# Fitting a minibinder to a Streptomyces CDGSH protein

A surface that mixes small hydrophobic side chains with charged ones poses an awkward chemical problem. A binder has to cover the nonpolar atoms while leaving the neighboring carboxylates and arginines with either water or a suitable partner. The target here, an iron-binding zinc finger CDGSH type domain-containing protein from Streptomyces, presented such a surface to an 85-residue minibinder.

Target sequence: MDGERSKPYVGAMVTIHYEAERCLRAGECVRALPQVFDPDRQPWIQPDGAPADVVAEIVRRCTSGALRYRMANGQTETPVRPTAVARTDSGQILVRGDLVVETAAGPRRETRATLCGCGTSANAPYCDGSGPCGGRTAPGGTGLAVGTAQPC

Starting binder sequence: SEIARFLRENGWRELPRSGNYPPIFMRKFKRGVLSVIIKGEDHAIISEMVFDKGKKKPRYIPELEVRSVEEFKREIRKRMERLSQ

Predicted complex (target, then binder):
Amino acid sequence: MDGERSKPYVGAMVTIHYEAERCLRAGECVRALPQVFDPDRQPWIQPDGAPADVVAEIVRRCTSGALRYRMANGQTETPVRPTAVARTDSGQILVRGDLVVETAAGPRRETRATLCGCGTSANAPYCDGSGPCGGRTAPGGTGLAVGTAQPC
Amino acid sequence: SEIARFLRENGWRELPRSGNYPPIFMRKFKRGVLSVIIKGEDHAIISEMVFDKGKKKPRYIPELEVRSVEEFKREIRKRMERLSQ
């Protein structure tokens, strides 16, 4: 077992991995690309709803890292250089880069993550939306409610 | 940009976005889907997904990076025509 807490959604050109525990309910993926990300259907992620390069671009916009992708040719997200770290107005720590994140289950390779900045997360070191720093999802609104899966 | 204006005038749908992410336009055709990621004034990436007869899954066409409005218009019109057949 690869130790993945993510569920794969396989398409012809791209596979999307979704880790529900890390989704902060920002709703950007559903809003931007409902053909691929639609919480009202089963499966809610259907990668073949759009060209693979568009899917990859939208996945990269998921600041929490709950969405990841692998192209059919094996390519994955290229980490940004230099590594970028920022703090949101609510106190979350956003990181983009070639990362190793130490967790209770061991180290994890990441290209994007939103980390807890307030100390209350039940999914430390990742933000889980609890406490003062996690009271908001994304700039410009609250997260969207979803049926069987939480959108990113 | 002139590429974005061209796309809007030709019935392409701009995907919703927040912040300052690159604009993305999409349009569905009989035999596929085209998308355009706007990278700058005269810079775009054209992406194409094809529905072949008798095939269960779509086929991916390698993306094309264009660096002029003229090149963009030529390439996008060619693909639109091909996918409308």

All structures and shifts in binding described here were computed from modelled interfaces, and none was measured.

In the starting model, three binder strands faced a patch that included the target's Leu33, Pro51 and Val54, with Asp53 and Glu57 alongside. Binder loops reached out to target residues such as Glu28, Gln35 and Arg61. Each variant carried one change and was compared with its parent, the best design up to that point.

## The loop beside the target's Gln35

R13H produced weaker predicted binding. The binder's Arg13 had hydrogen bonded from a loop to the target's Gln35, whereas histidine found no lasting partner. Histidine can also donate a hydrogen bond, but it probably lacked the reach to do so here. Arginine stayed.

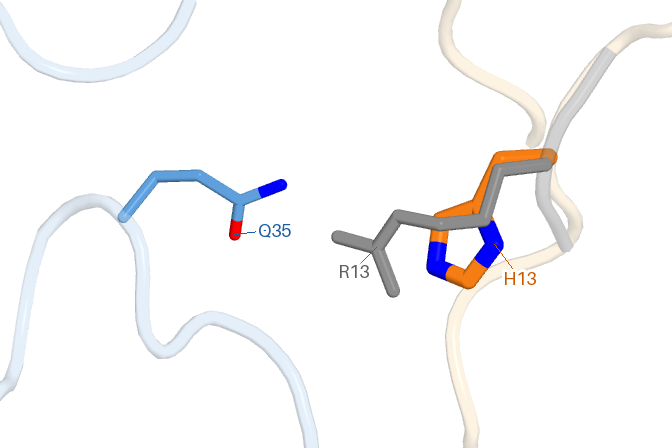
R13H beside the target's Gln35, with the old side chain in gray, the new one in orange and the target residue in blue. Dashes in these pictures mark polar contacts in a single prediction; some don't hold up in repeat predictions, and the text doesn't count them.

## The face of the sheet

In the I37V variant, modelled recognition of the target was far poorer than in the parent. The binder's Ile37, on the second strand, had only grazed the target's Asp53 and Glu57, yet with valine the complex could not be placed reliably. Such light contacts hardly explained the cost of losing one carbon, which may have mattered to the binder's own packing.

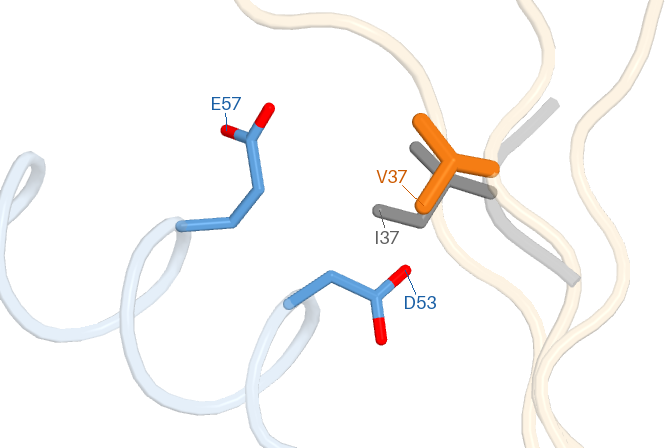
I37V with the target's Asp53 and Glu57.

Predicted binding under M26W was severely impaired. On the binder's first strand, Met26 had rested against the target's Leu33, and tryptophan left the binder without a well-defined position. Methionine is slender and flexible, so a broad, rigid indole may not have fitted the same space.

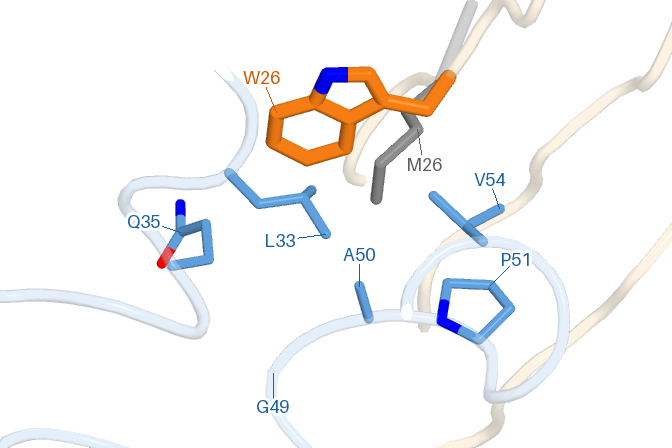
M26W among the target's Leu33, Gln35, Pro51 and Val54.

Variant S35I behaved in the model as a badly compromised binder. The binder's Ser35, on the second strand, had brushed the target's Pro51 and Val54. A hydrophobic replacement might seem to suit those neighbors, but no dependable complex emerged. Isoleucine branches at its beta carbon, and bulk so close to the backbone may have been hard to accommodate.

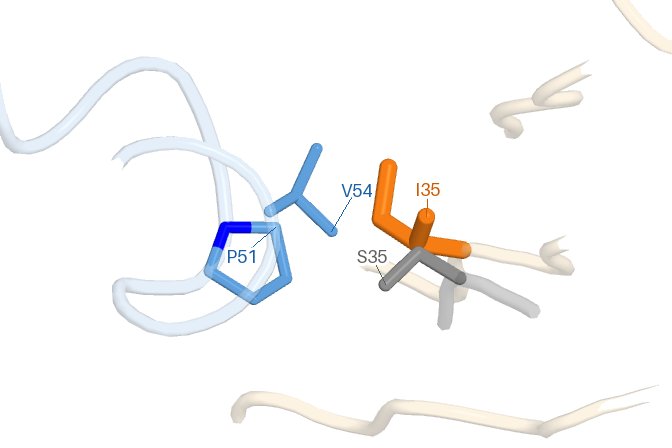
S35I with the target's Pro51 and Val54.

The computed interaction between the target and the M49L variant suffered greatly. From the binder's third strand, Met49 had lain against Asp48, Ala50 and Pro51 in a target loop; with leucine, the docking became uncertain. The two side chains are similar in size and hydrophobicity, which suggested that methionine's unbranched reach was what mattered.

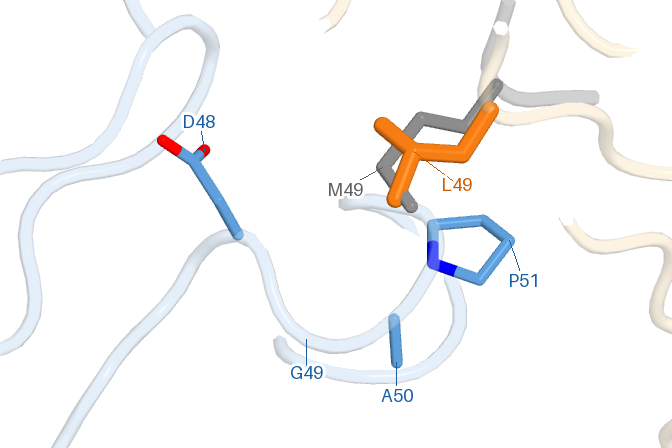
M49L beside the target's Asp48, Gly49, Ala50 and Pro51.

For the binder carrying M49S, predicted association was strongly disfavored relative to the parent. Serine replaced the long chain that had lain along the target loop with a short polar group, and again no trustworthy arrangement resulted. This too was consistent with a need for length and flexibility, and Met49 remained.

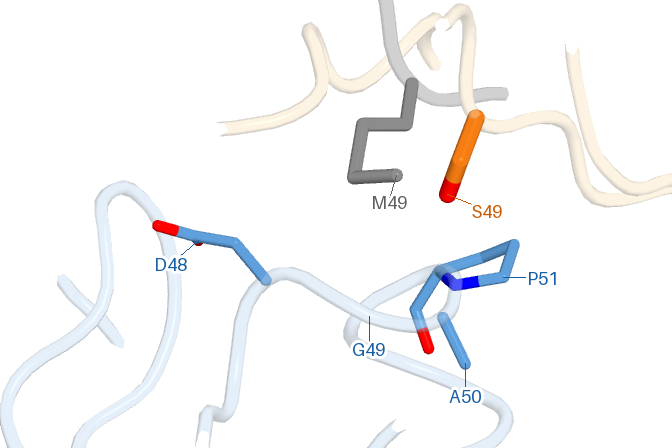
M49S with the target's residues Asp48 through Pro51.

S35V gave much weaker computed binding. The light touch of the binder's serine on the target's Pro51 and Val54 gave way to a complex with no reliable geometry. Valine is smaller than isoleucine but shares its beta branch, making shape a likelier culprit than size alone.

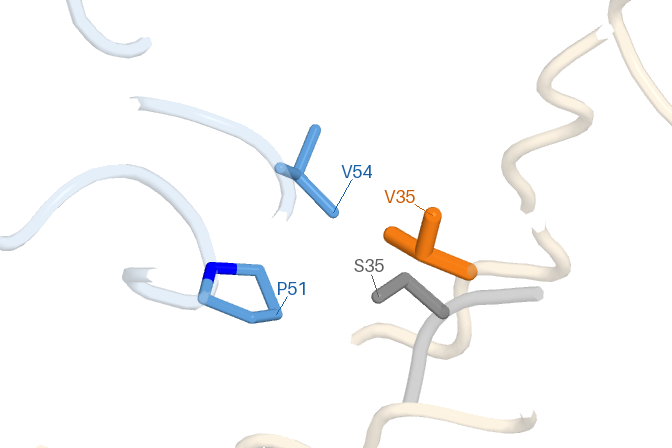
S35V with the target's Pro51 and Val54.

## The loop facing the target's Glu28

In the S18Y variant, recognition of the target was predicted to be poorer than in the parent. The binder's Ser18 had hydrogen bonded to Glu28 on a target helix, and the tyrosine version could not be positioned with confidence. Tyrosine keeps a hydroxyl but holds it much farther from the backbone, probably too far to reproduce that bond. The starting design was still the parent.

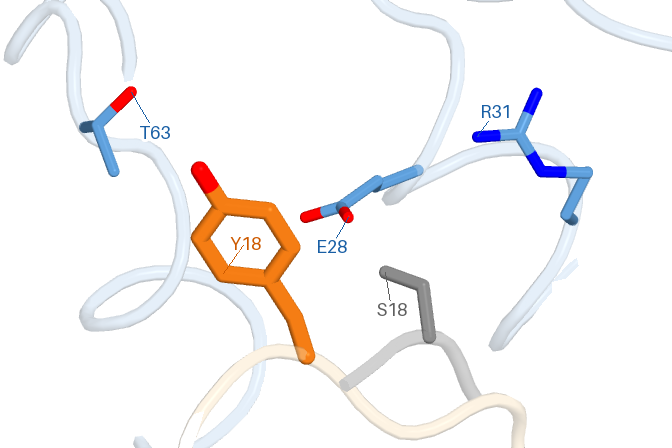
S18Y near the target's Glu28, Arg31 and Thr63.

## The third strand and the loop beyond it

Modelled binding under I45L was greatly improved, and this variant became the parent. Neither isoleucine nor leucine at this third-strand position made a persistent contact with the target, so the differences lay elsewhere. The binder's Ser35 settled against the target's Val54, and its Ile37 against Glu57. Meanwhile, binder residues Arg13 and Ser47 lost their respective hydrogen bonds to the target's Gln35 and Asp53, and the binder's Pro16 left the target's Ala32. Moving the side chain's branch point may have let the sheet sit differently, trading polar contacts for closer packing.

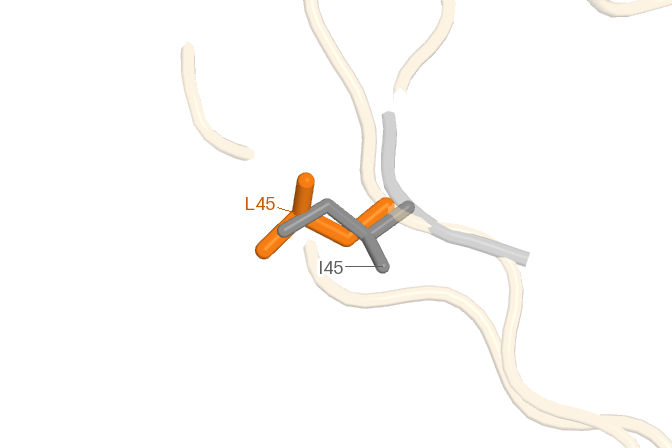
I45L on the binder, with no target residue near enough to be drawn.

Variant I61F was predicted to be a poorer binder than its new parent. This binder loop position had no stable contact with the target before or after the change, but the binder's Ser35 lost its packing against the target's Val54. The larger ring may have disturbed the sheet's seating indirectly. Isoleucine was retained.

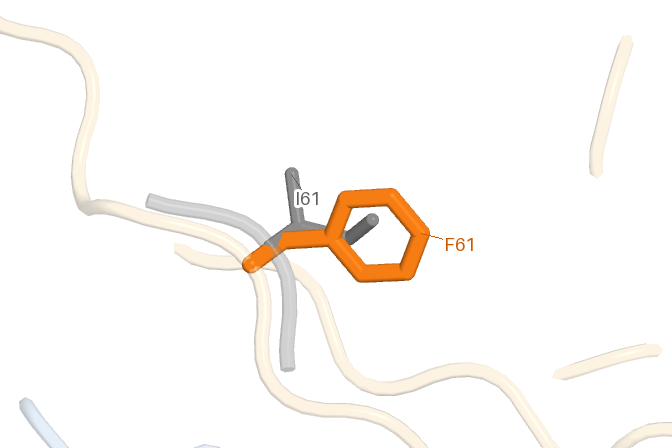
I61F on the binder, with no target residue close enough to appear.

The modelled interaction with the target suffered heavily in the S47A variant. Alanine on the binder's third strand still touched the target's Pro51, as serine had. However, the binder's Ser18 lost its hydrogen bond to the target's Glu28, and the packing recently gained by binder residues Ser35 and Ile37 disappeared, although Pro16 returned to the target's Ala32. Ser47 had no hydrogen bond to the target in this parent, so its direct contacts did not explain why the hydroxyl mattered.

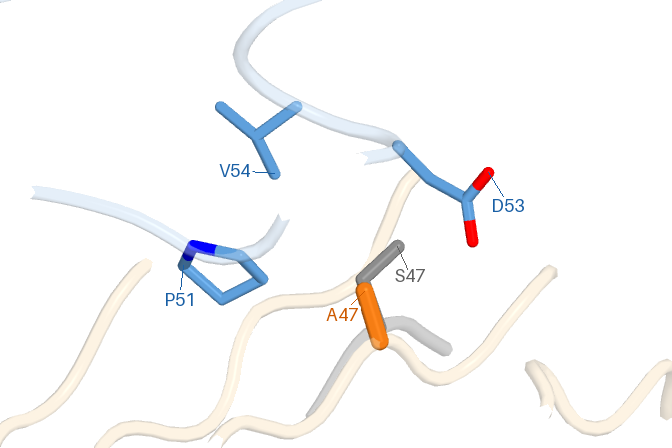
S47A with the target's Pro51, Asp53 and Val54.

For the binder carrying E63S, computed association was favored over the parent. Glu63, in a binder loop, had pressed against the target's Asp53, bringing negative charges together. Serine hydrogen bonded to that aspartate instead, plausibly turning a repulsion into an attraction. The binder's Ile37 and Leu45 also came to rest on Asp53, and its Pro22 replaced Ile37 against the target's Glu57. Binder residues Pro16 and Ser35 loosened from the target's Arg31 and Val54, respectively. E63S was carried forward with I45L.

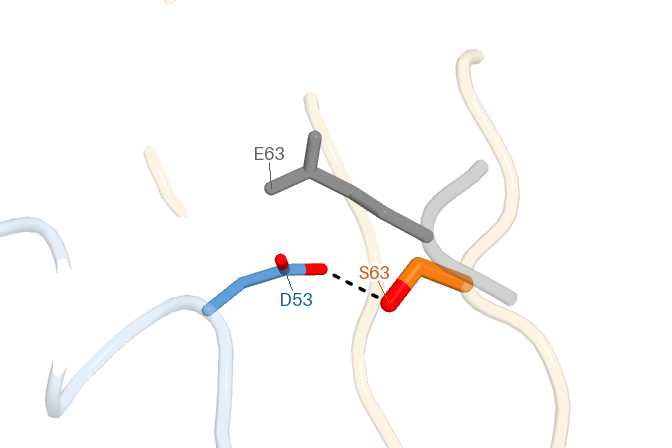
E63S beside the target's Asp53.

## Around the target's Pro51 and the adjoining helix

M26V led to far weaker predicted binding. In this parent, the binder's Met26 only skimmed the target's Leu33, Gln35, Ala50, Pro51 and Val54. Valine kept none of those contacts, and new packing between the binder's Met49 and the target's Asp48 evidently did not compensate. Together with the tryptophan result, this suggested a space suited to a long, narrow side chain.

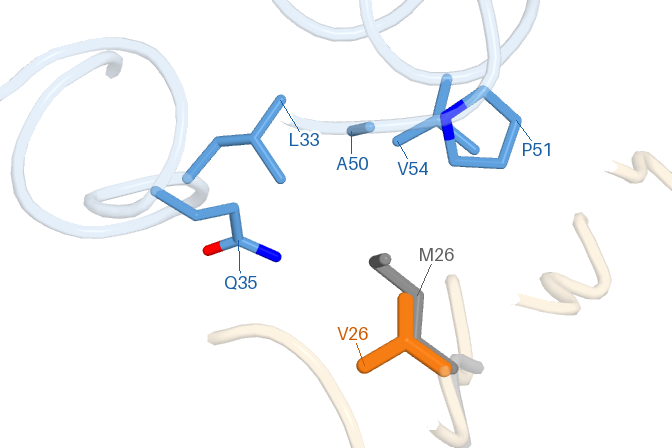
M26V with the target's Leu33, Gln35, Ala50, Pro51 and Val54.

In the S47E variant, computed recognition of the target fell far below the parent's. The binder's Ser47 had by now regained its hydrogen bond to the target's Asp53 while still touching Pro51. Glutamate contacted both residues but put its negative charge beside the aspartate, and the binder's Ser63 also lost its bond to Asp53. New contacts formed from binder residues Leu15, Pro16 and Tyr21 to the target's Ile58, Arg61 and Arg96, respectively, but repulsion and lost hydrogen bonds probably outweighed them. As with alanine, the small polar serine was preferred.

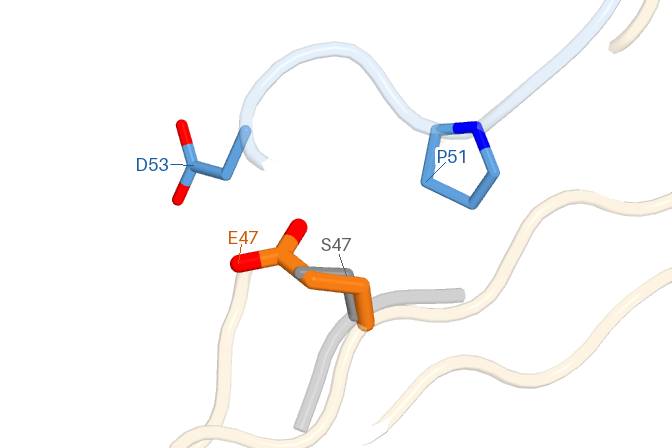
S47E beside the target's Pro51 and Asp53.

Predicted binding under P22N was essentially preserved. Asparagine in this binder loop gave up proline's packing against the target's Glu57 but kept the backbone hydrogen bond to the target's Arg61. A main-chain interaction can survive a change of side chain, which may explain the tolerance. With no clear gain, Pro22 stayed.

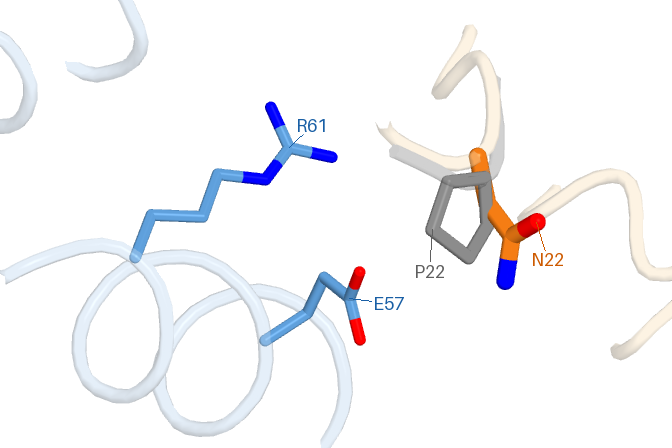
P22N with the target's Glu57 and Arg61.

Variant S35F behaved in the model as an improved binder and was kept. Where the binder's serine had just reached the target's Pro51 and Val54, phenylalanine packed against both. The binder's Pro16 and Tyr21 gained hydrogen bonds involving backbone atoms with the target's Arg61, and its Ile24 shifted from the target's Val54 to Ile58. In exchange, the binder's Val33 left Pro51 and its Ser47 lost the bond to Asp53.

Unlike isoleucine and valine, phenylalanine has no beta branch, so it may have carried its flat ring out to the hydrophobic patch without crowding the strand. Those earlier changes were made before I45L and E63S, however, and the different parent could also have contributed.

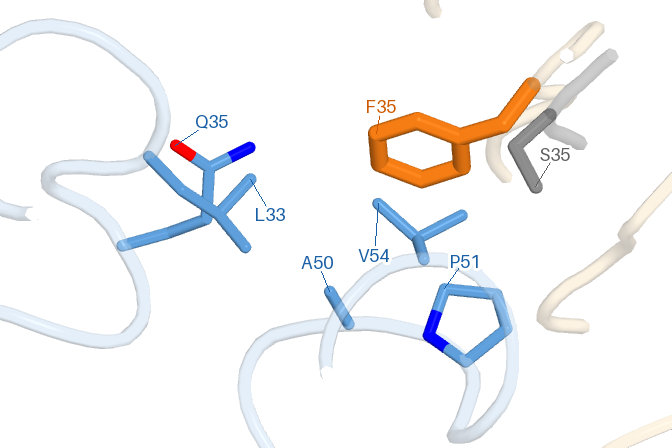
S35F among the target's Leu33, Gln35, Ala50, Pro51 and Val54.

## The interface as a whole

The best design combined I45L, E63S and S35F. Its interface was modelled with confidence, and its predicted binding was far better than that of the starting design.

Final binder sequence: SEIARFLRENGWRELPRSGNYPPIFMRKFKRGVLFVIIKGEDHALISEMVFDKGKKKPRYIPSLEVRSVEEFKREIRKRMERLSQ

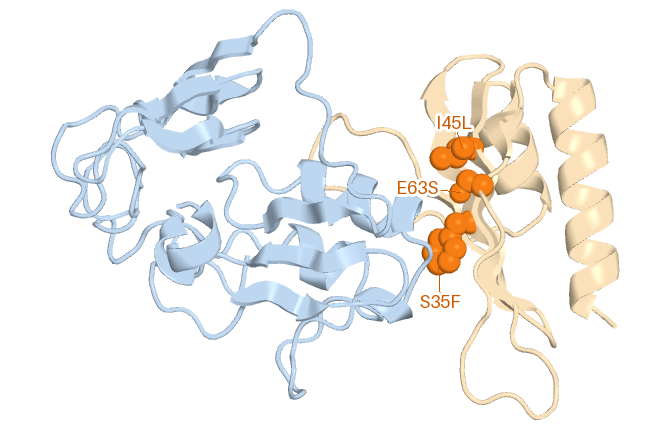
The final complex, with the target in pale blue, the binder in pale orange and the side chains changed by I45L, E63S and S35F as orange spheres.

The predictions favored a binder that covered the target's Pro51 and Val54 with well-shaped nonpolar groups: an aromatic ring at binder position 35, isoleucine at 37 and methionine at 49, with Tyr60 alongside. They also preferred methionine at 26 and leucine at 45, although direct contacts there understated the effects. Near the target's acids they favored small hydroxyl side chains, with the binder's Ser18 bonding to Glu28, its Ser63 bonding to Asp53 and its Ser47 close by. Binder residues Pro16, Tyr21 and Pro22 held the target's Arg61 through hydrogen bonds involving the backbone.

The same predictions argued against negative charge at binder positions 47 and 63, against removing the hydroxyl at 47 or shortening Ile37, and against aromatic bulk at 18, 26 and 61. Branching near the backbone at 35 was disfavored, at least in the starting design, as was swapping the long, flexible methionine at 26 or 49 for something shorter.